The binder covered a stretch of β-sheet and its neighboring loops on a DUF6984 family protein from Hymenobacter, a surface that mixed aromatic, aliphatic and acidic side chains.

Target sequence: MSRPLTAKEHFLVTLLLTGTAYADQLLPCLSEQRVTEMGDGSMGSVQFYPPSVNAERRFGDAVAEVWLKDEDGMSVLVTLLVDQHGQLHELDVWKVDFSPTVNLQIPSCN

Starting binder, a 65-residue helical miniprotein: QKFEILENKMAEAKRELYKSRDYDKNRDKLYEDLIAILKIFKSGKFDEAIREAQEIIEDIKRELQ

In silico complex, binder last:
């Protein structure tokens, strides 16, 4: 079942898109995006649900990544992926010990 | 320091796997291999774990060619 981005996910995608060549095209569309949670052991990865019937969506590019920390101090690498058409594909959340993400620490502007 | 080196090697393996046209099929296998490497590291065999992570990186690069 697809759902909208959570506030935390929205912030992360905004952070990762900002300053990239994809920002102008993709930032205005974030509120309309829907995702499905991936079966990744509760690390937090989501796959973007495409708005059309394009059944052959594949990895195209890794747009940006950021190293963050989870609440338990473990490193988490968050990567934003686009498909072969330049549309949002996956927000990959990888905690380096493969344990579930407890509360991913998001940098803020203050 | 040794864990940071392993951490970076595992991230490098993930970045190489993104380039694979079989990414979705190979992601679970990569994660299983990385989990096994973490167990080696936790047993105190730091250099062995790092070497094995580098071998995974090279295996992925070979399959991309």
């Amino acid at each position: 079942m697809s759902r909208p981005l959570t506030a935390k996910e929205h912030f992360l995608v905004t952070l990762l898109l900002t300053g990239t060549a994809y920002a102008d095209q993709l930032l205005p569309c974030l509120s309309e995006q829907r995702v499905t949670e991936m079966g990744d052991g509760s690390m937090g990865s989501v796959q973007f649900y495409p708005p059309s019937v394009n059944a052959e969506r594949r990895f195209g590019d890794a747009v940006a990544e950021v190293w963050l920390k989870d609440e338990d101090g473990m490193s988490v690498l968050v990567t934003l992926l686009v498909d072969q058409h330049g549309q949002l594909h996956e927000l990959d959340v990888w905690k380096v010990d493969f344990s579930p993400t407890v509360n991913l620490q998001i940098p803020s502007c203050n | 320091q040794k864990f940071e080196i392993l951490e970076n090697k595992m991230a490098e393996a993930k970045r190489e796997l993104y380039k694979s046209r079989d990414y979705d099929k190979n992601r679970d296998k990569l994660y299983e291999d990385l989990i096994a490497i973490l167990k080696i590291f936790k047993s105190g065999k730091f250099d062995e774990a790092i070497r094995e992570a580098q071998e995974i990186i090279e295996d992925i690069k070979r399959e991309l060619q």

The target's strands presented Trp67, Trp94, Thr79, Leu81, His89, Glu90 and Asp92, and its loops added Phe59, Val96 and Phe98. The binder met this surface with its first two helices. All structures, and all judgments of whether binding rose, fell or held, were computed rather than measured. Each variant was made from and compared with the template, meaning the best design up to that point.

## Variant 1: p.Glu7Ser and p.Lys14Arg

When p.Glu7Ser and p.Lys14Arg were made in helix 1, predicted binding was comparable to the template's. The short serine still reached target Val96 but lost glutamate's packing on Trp67 and hydrogen bond to Ser75. Arginine, like lysine, paired with target Asp92 and lay against Trp94. Neither mutation was kept.

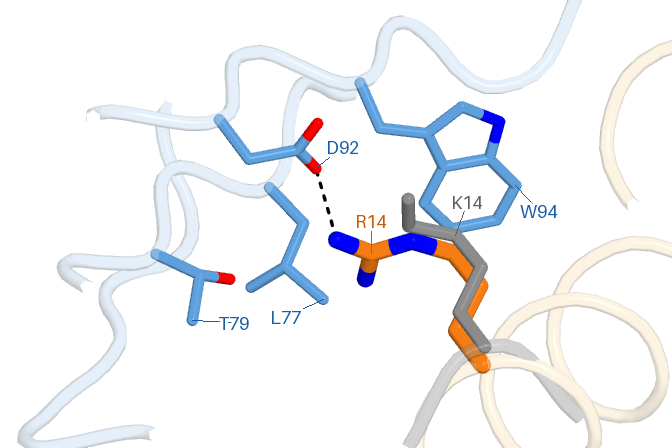
p.Lys14Arg near target Asp92 and Trp94, with the old side chain gray, the new one orange and target residues blue. The close-ups each come from a single predicted structure, whose polar contacts are dashed; the text goes by what most predictions agree on, which may be fewer bonds.

## Variant 2: p.Arg27Phe

With p.Arg27Phe in helix 2, the binder appeared to match the template in predicted binding. Arginine's salt bridge to target Asp92 disappeared, and the ring found no stable partner. That bridge therefore seemed dispensable, perhaps because binder Lys14 also paired with Asp92. The template stayed unchanged.

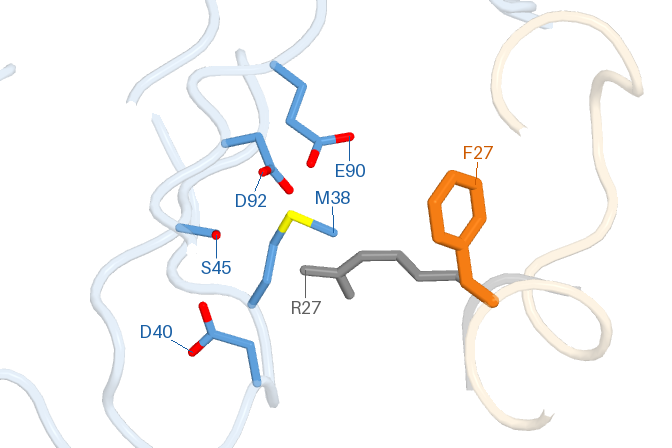
p.Arg27Phe near target Asp40, Glu90 and Asp92.

## Variant 3: p.Leu34Val

Taken on its own, p.Leu34Val in helix 2 was predicted to disfavor binding. Both side chains touched target Phe98, but binder Leu38 now lost contact with target Asp97. The shorter valine may have fitted less snugly against this loop. Leucine was retained.

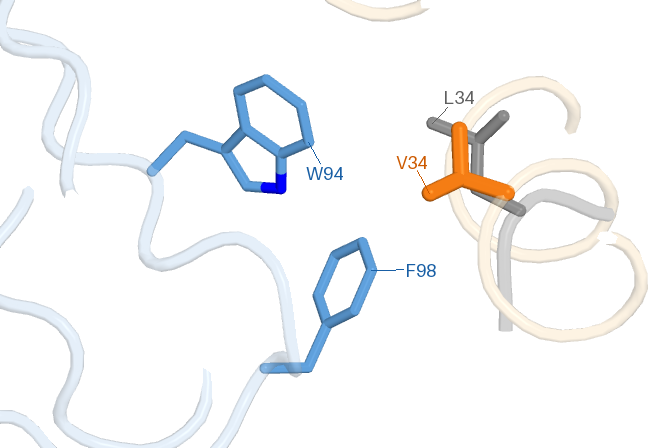
p.Leu34Val near target Trp94 and Phe98.

## Variant 4: p.Glu7Asp and p.Leu34Lys

The modeled complex suggested that p.Glu7Asp with p.Leu34Lys greatly loosened binding, and the pair was dropped. Aspartate kept target Val96 but lost Trp67 and Ser75. Lysine touched target Trp94, Val96 and Phe98 and hydrogen-bonded to the Val96 backbone. Placing a charge among nonpolar groups may have cost more than these contacts repaid, although neither mutation was tested alone.

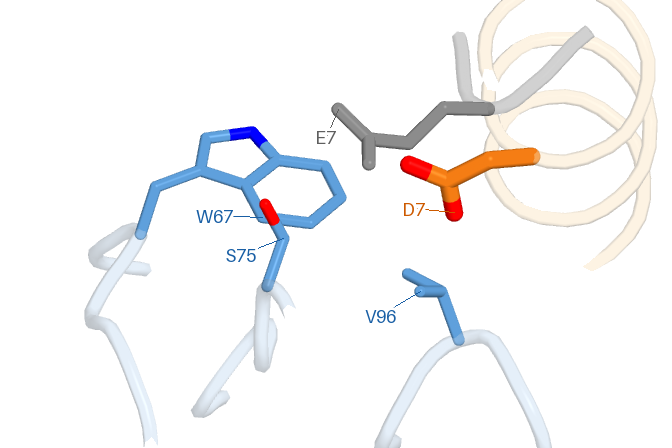
p.Glu7Asp near target Trp67, Ser75 and Val96.

## Variant 5: p.Leu34Ile

The p.Leu34Ile variant's predicted affinity sank below the template's. Isoleucine still met target Phe98, so the contacts offered no explanation. Like valine, however, it branches at the β-carbon, which suggested that leucine's shape mattered as well as its hydrophobicity. Leucine stayed.

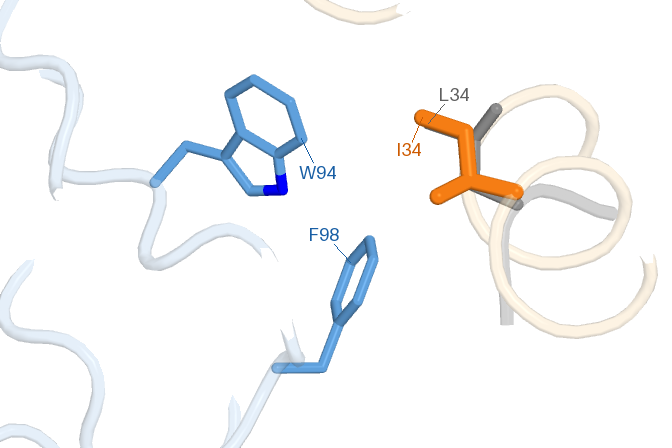
p.Leu34Ile near target Trp94 and Phe98.

## Variant 6: p.Met10Gln

When p.Met10Gln was made in helix 1, binding was expected to be comparable. Glutamine rested on target Trp94 as methionine had, so a polar chain of similar length seemed acceptable there. Binder Asp24 gained hydrogen bonds to the target while binder Tyr18 lost its own. The mutation was not adopted.

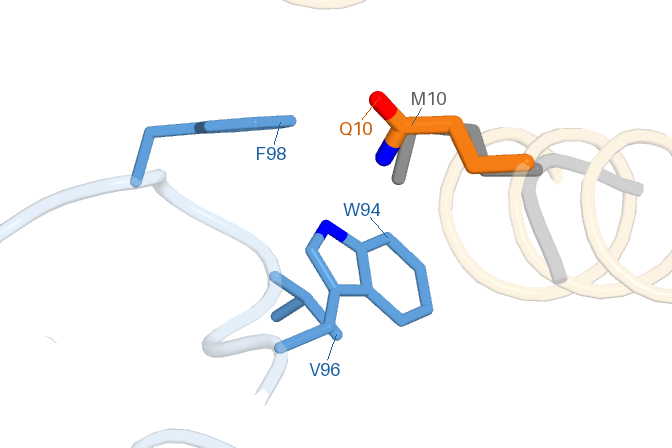
p.Met10Gln near target Trp94, Val96 and Phe98.

## Variant 7: p.Tyr31Trp

With p.Tyr31Trp in helix 2, the modeled binder bound about as well as the template. The larger ring preserved tyrosine's packing on target Met43 and Phe98 and also reached Asp40. Extra aromatic surface brought no evident benefit, and tyrosine remained.

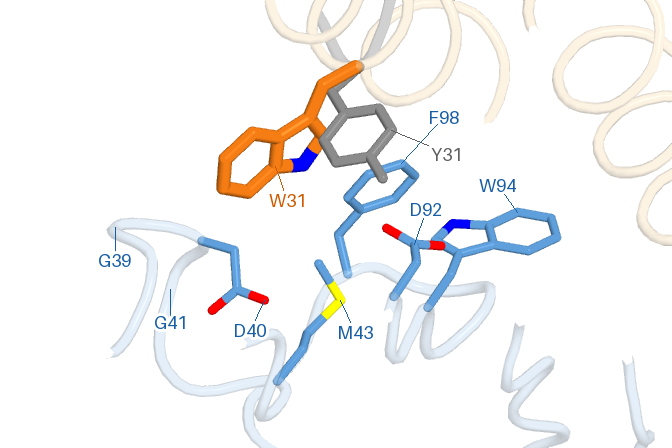
p.Tyr31Trp near target Asp40, Met43 and Phe98.

## Variant 8: p.Tyr18Lys

By itself, p.Tyr18Lys in helix 1 was predicted to favor binding, and this variant became the template. Lysine gave up tyrosine's hydrogen bond to target Asp92, kept its packing on Phe59, Thr79 and Leu81, and added Ala62. A flexible, positive chain plausibly suited this nonpolar patch bordered by acids. Binder Asp24 also engaged target Phe59 and His89, though it had done so in neutral variants too.

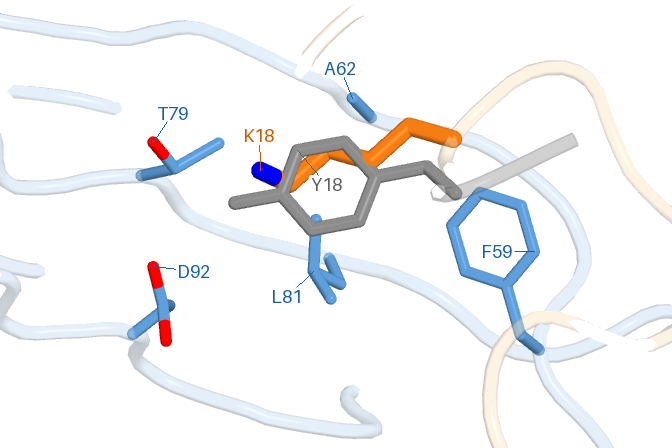
p.Tyr18Lys near target Phe59, Ala62, Thr79, Leu81 and Asp92.

## Variant 9: p.Leu34Val

The modeled complex suggested that p.Leu34Val, now made alongside binder Lys18, loosened binding sharply. Valine again touched target Phe98, but binder Glu7 lost target Trp67, and binder Tyr23 lost target Leu81 and Glu90. Such distant losses hinted that leucine helped seat the whole binder. It was retained.

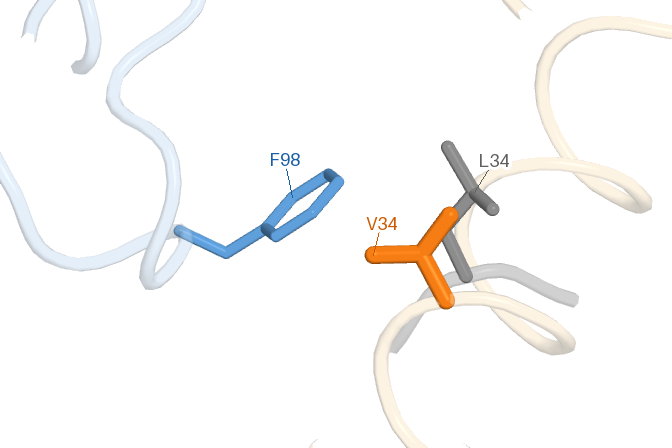
p.Leu34Val near target Phe98.

## Variant 10: p.Met10Ala

The p.Met10Ala variant's affinity probably fell below the template's in the model. Alanine still contacted target Trp94, but a methyl group can cover little of an indole ring. Since glutamine had been tolerated, length seemed to count for more than polarity here. Methionine stayed.

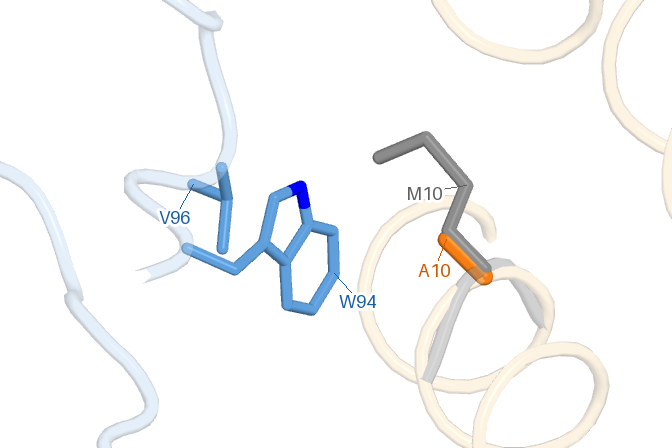
p.Met10Ala near target Trp94 and Val96.

## Variant 11: p.Asp24Ser and p.Ile35Ala

When p.Asp24Ser and p.Ile35Ala were made in helix 2, binding was likely to be far poorer by prediction. Aspartate had packed on target Phe59 and hydrogen-bonded to its backbone and to His89, whereas serine only grazed His89. Alanine still met target Phe98, with less surface than isoleucine. Either truncation could have contributed, and both were discarded.

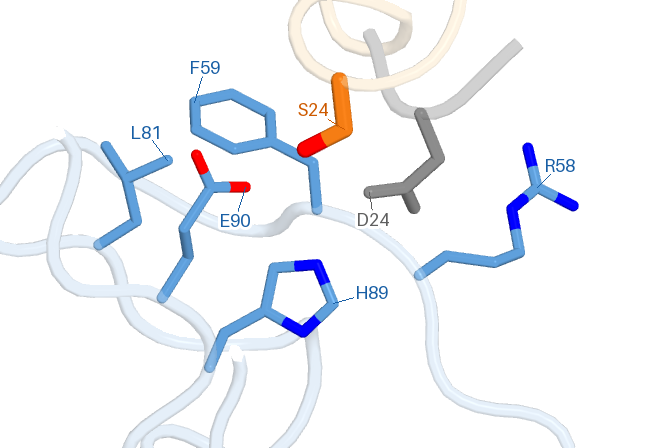
p.Asp24Ser near target Phe59, His89 and Glu90.

## Variant 12: p.Lys14Arg

With p.Lys14Arg alone in place, the binder was predicted to outbind the template, and it took over that role. Arginine kept the salt bridge to target Asp92 and the packing on Trp94, both of which suit a broad, flat guanidinium group. Binder Lys18 now bridged to Asp92 as well. In variant 1, a benefit may have been masked by Ser7 or may have required Lys18.

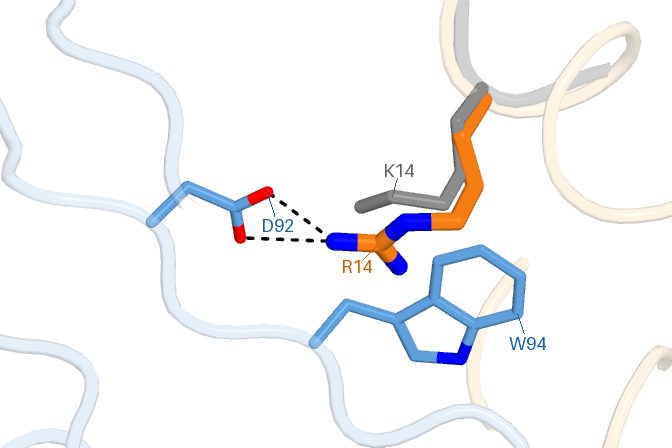
p.Lys14Arg near target Asp92 and Trp94.

## Variant 13: p.Arg14Lys and p.Glu58Asp

Taken together, p.Arg14Lys and p.Glu58Asp appeared to disfavor binding in the model and were not kept. Lysine preserved arginine's partners, target Asp92 and Trp94, but binder Lys18 lost its bridge to Asp92, reversing the previous gain. Binder position 58, in helix 3, had no lasting contact with the target as either acid.

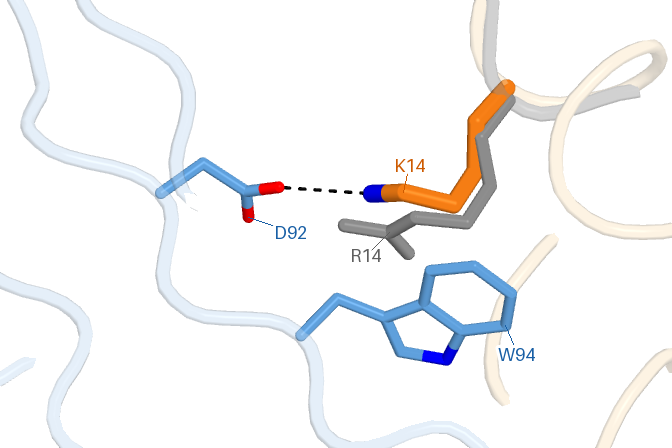
p.Arg14Lys near target Asp92 and Trp94.

## Variant 14: p.Glu58Asp

The modeled complex suggested that p.Glu58Asp alone left binding essentially unchanged. Neither side chain engaged the target, and the charge was conserved. This pointed to the return of lysine at binder position 14 as the cause of the preceding loss. The template kept Glu58.

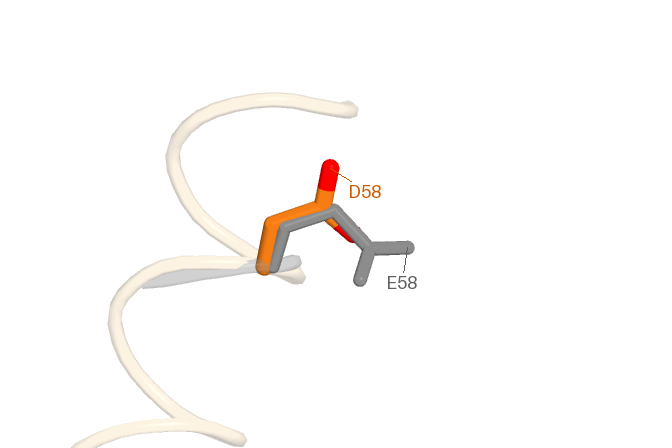
p.Glu58Asp, with no target residue close enough to be drawn.

## Variant 15: p.Asp22Glu and p.Tyr31Asp

With p.Asp22Glu and p.Tyr31Asp, predicted affinity rose above the template's, and both were carried forward. Binder position 22, in a loop, held no steady target contact before or after. At position 31, aspartate kept target Phe98 but gave up tyrosine's packing on Asp40 and Met43. The contacts did not explain the gain, and neither mutation could be credited separately.

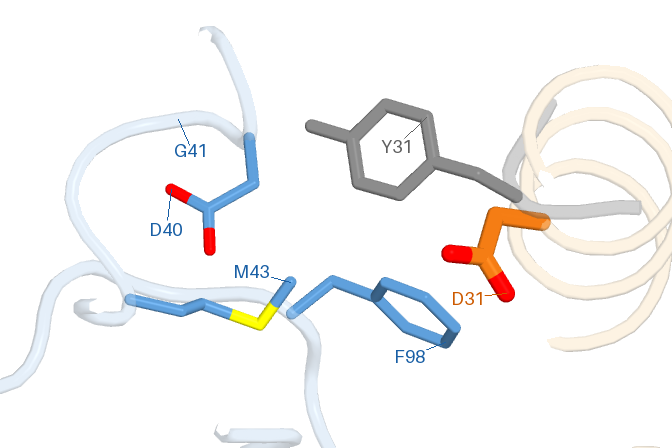
p.Tyr31Asp near target Asp40, Met43 and Phe98.

## Variant 16: p.Asp24Ser

When p.Asp24Ser was made alone, binding was expected to be poorer. Serine merely brushed target Phe59 and His89, losing aspartate's hydrogen bonds to the Phe59 backbone and His89. Those bonds apparently outweighed any repulsion between the aspartate and nearby target Glu90. Aspartate was retained.

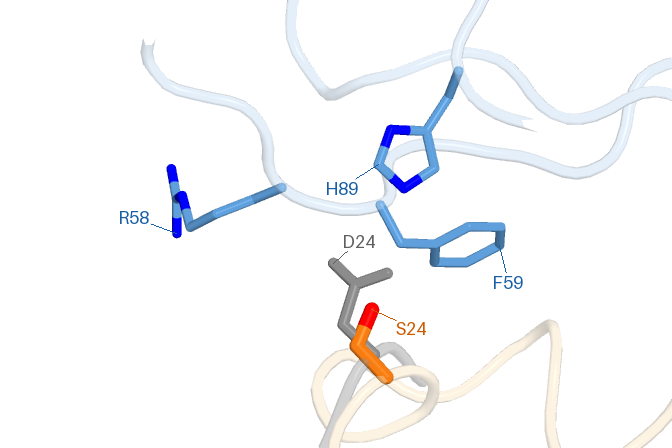
p.Asp24Ser near target Arg58, Phe59 and His89.

## Variant 17: p.Lys18Tyr and p.Asp24Ala

With p.Lys18Tyr and p.Asp24Ala in place, the modeled binder badly underperformed the template, which stood. Tyrosine packed on target Phe59, Thr79 and Leu81 but replaced lysine's salt bridge to Asp92 with a hydrogen bond. Alanine lost all of aspartate's contacts. Earlier single mutations at both positions suggested that each change played a part.

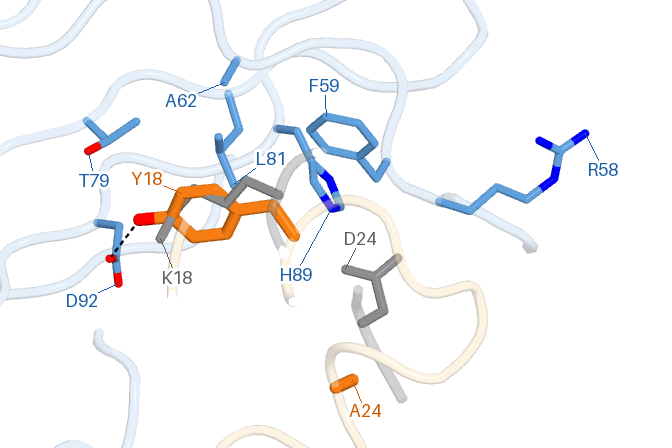
p.Lys18Tyr and p.Asp24Ala near target Phe59, Thr79, Leu81, His89 and Asp92.

## Variant 18: p.Arg14Phe

Taken on its own, p.Arg14Phe was predicted to disfavor binding strongly. The ring packed on target Trp94 but could not replace arginine's salt bridge to Asp92. Aromatic contact alone seemed insufficient at a position facing a carboxylate, and arginine stayed.

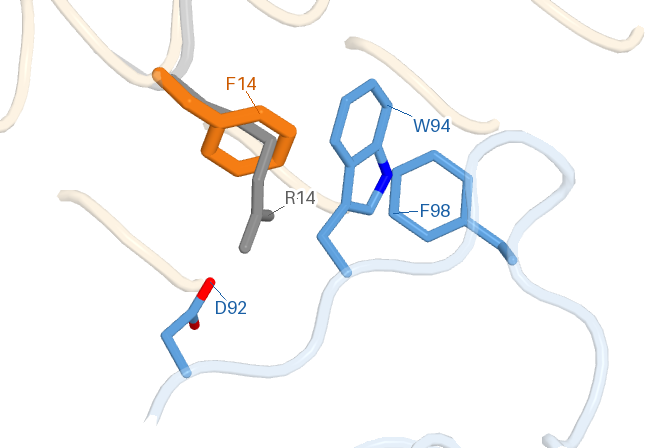
p.Arg14Phe near target Asp92, Trp94 and Phe98.

## Variant 19: p.Lys18Ile

The modeled complex suggested that p.Lys18Ile greatly weakened binding, so lysine remained. Isoleucine touched only target Phe59, losing lysine's packing on Ala62, Thr79 and Leu81 and its salt bridge to Asp92. The short, branched side chain apparently lacked both the reach and the charge for this site.

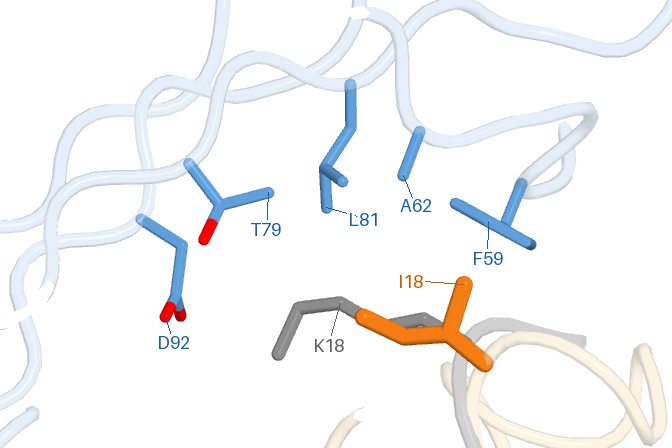
p.Lys18Ile near target Phe59, Ala62, Thr79, Leu81 and Asp92.

## The final design and the target's preferences

The best design was variant 15, which carried p.Lys14Arg, p.Tyr18Lys, p.Asp22Glu and p.Tyr31Asp. It was predicted to bind far better than the starting binder, with a confidently modeled interface.

Final sequence: QKFEILENKMAEARRELKKSREYDKNRDKLDEDLIAILKIFKSGKFDEAIREAQEIIEDIKRELQ

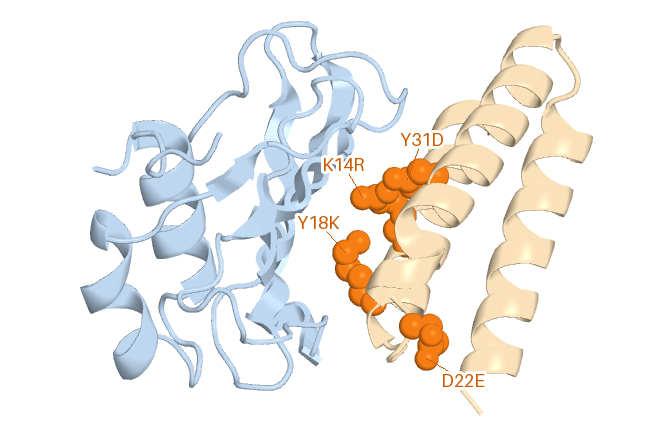
The final complex, with the target pale blue, the binder pale orange and side chains that differ from the start as orange spheres.

The predictions favored long, positive side chains around target Asp92: arginine at binder position 14, which also lay against target Trp94, and lysine at 18, which crossed target Thr79 and Leu81. They favored aspartate at binder position 24, hydrogen-bonding to target His89 and the Phe59 backbone. Hydrophobic packing was best served by leucine at 34 against target Phe98, and by a long side chain such as methionine at 10 against target Trp94.

Binder positions 27 and 31 appeared more tolerant, and a conservative change at 58, away from the interface, made no evident difference. The changes to avoid, according to the predictions, were removing the positive charge at 14 or 18, shortening the side chain at 10 or 24, and placing a β-branched residue at 34.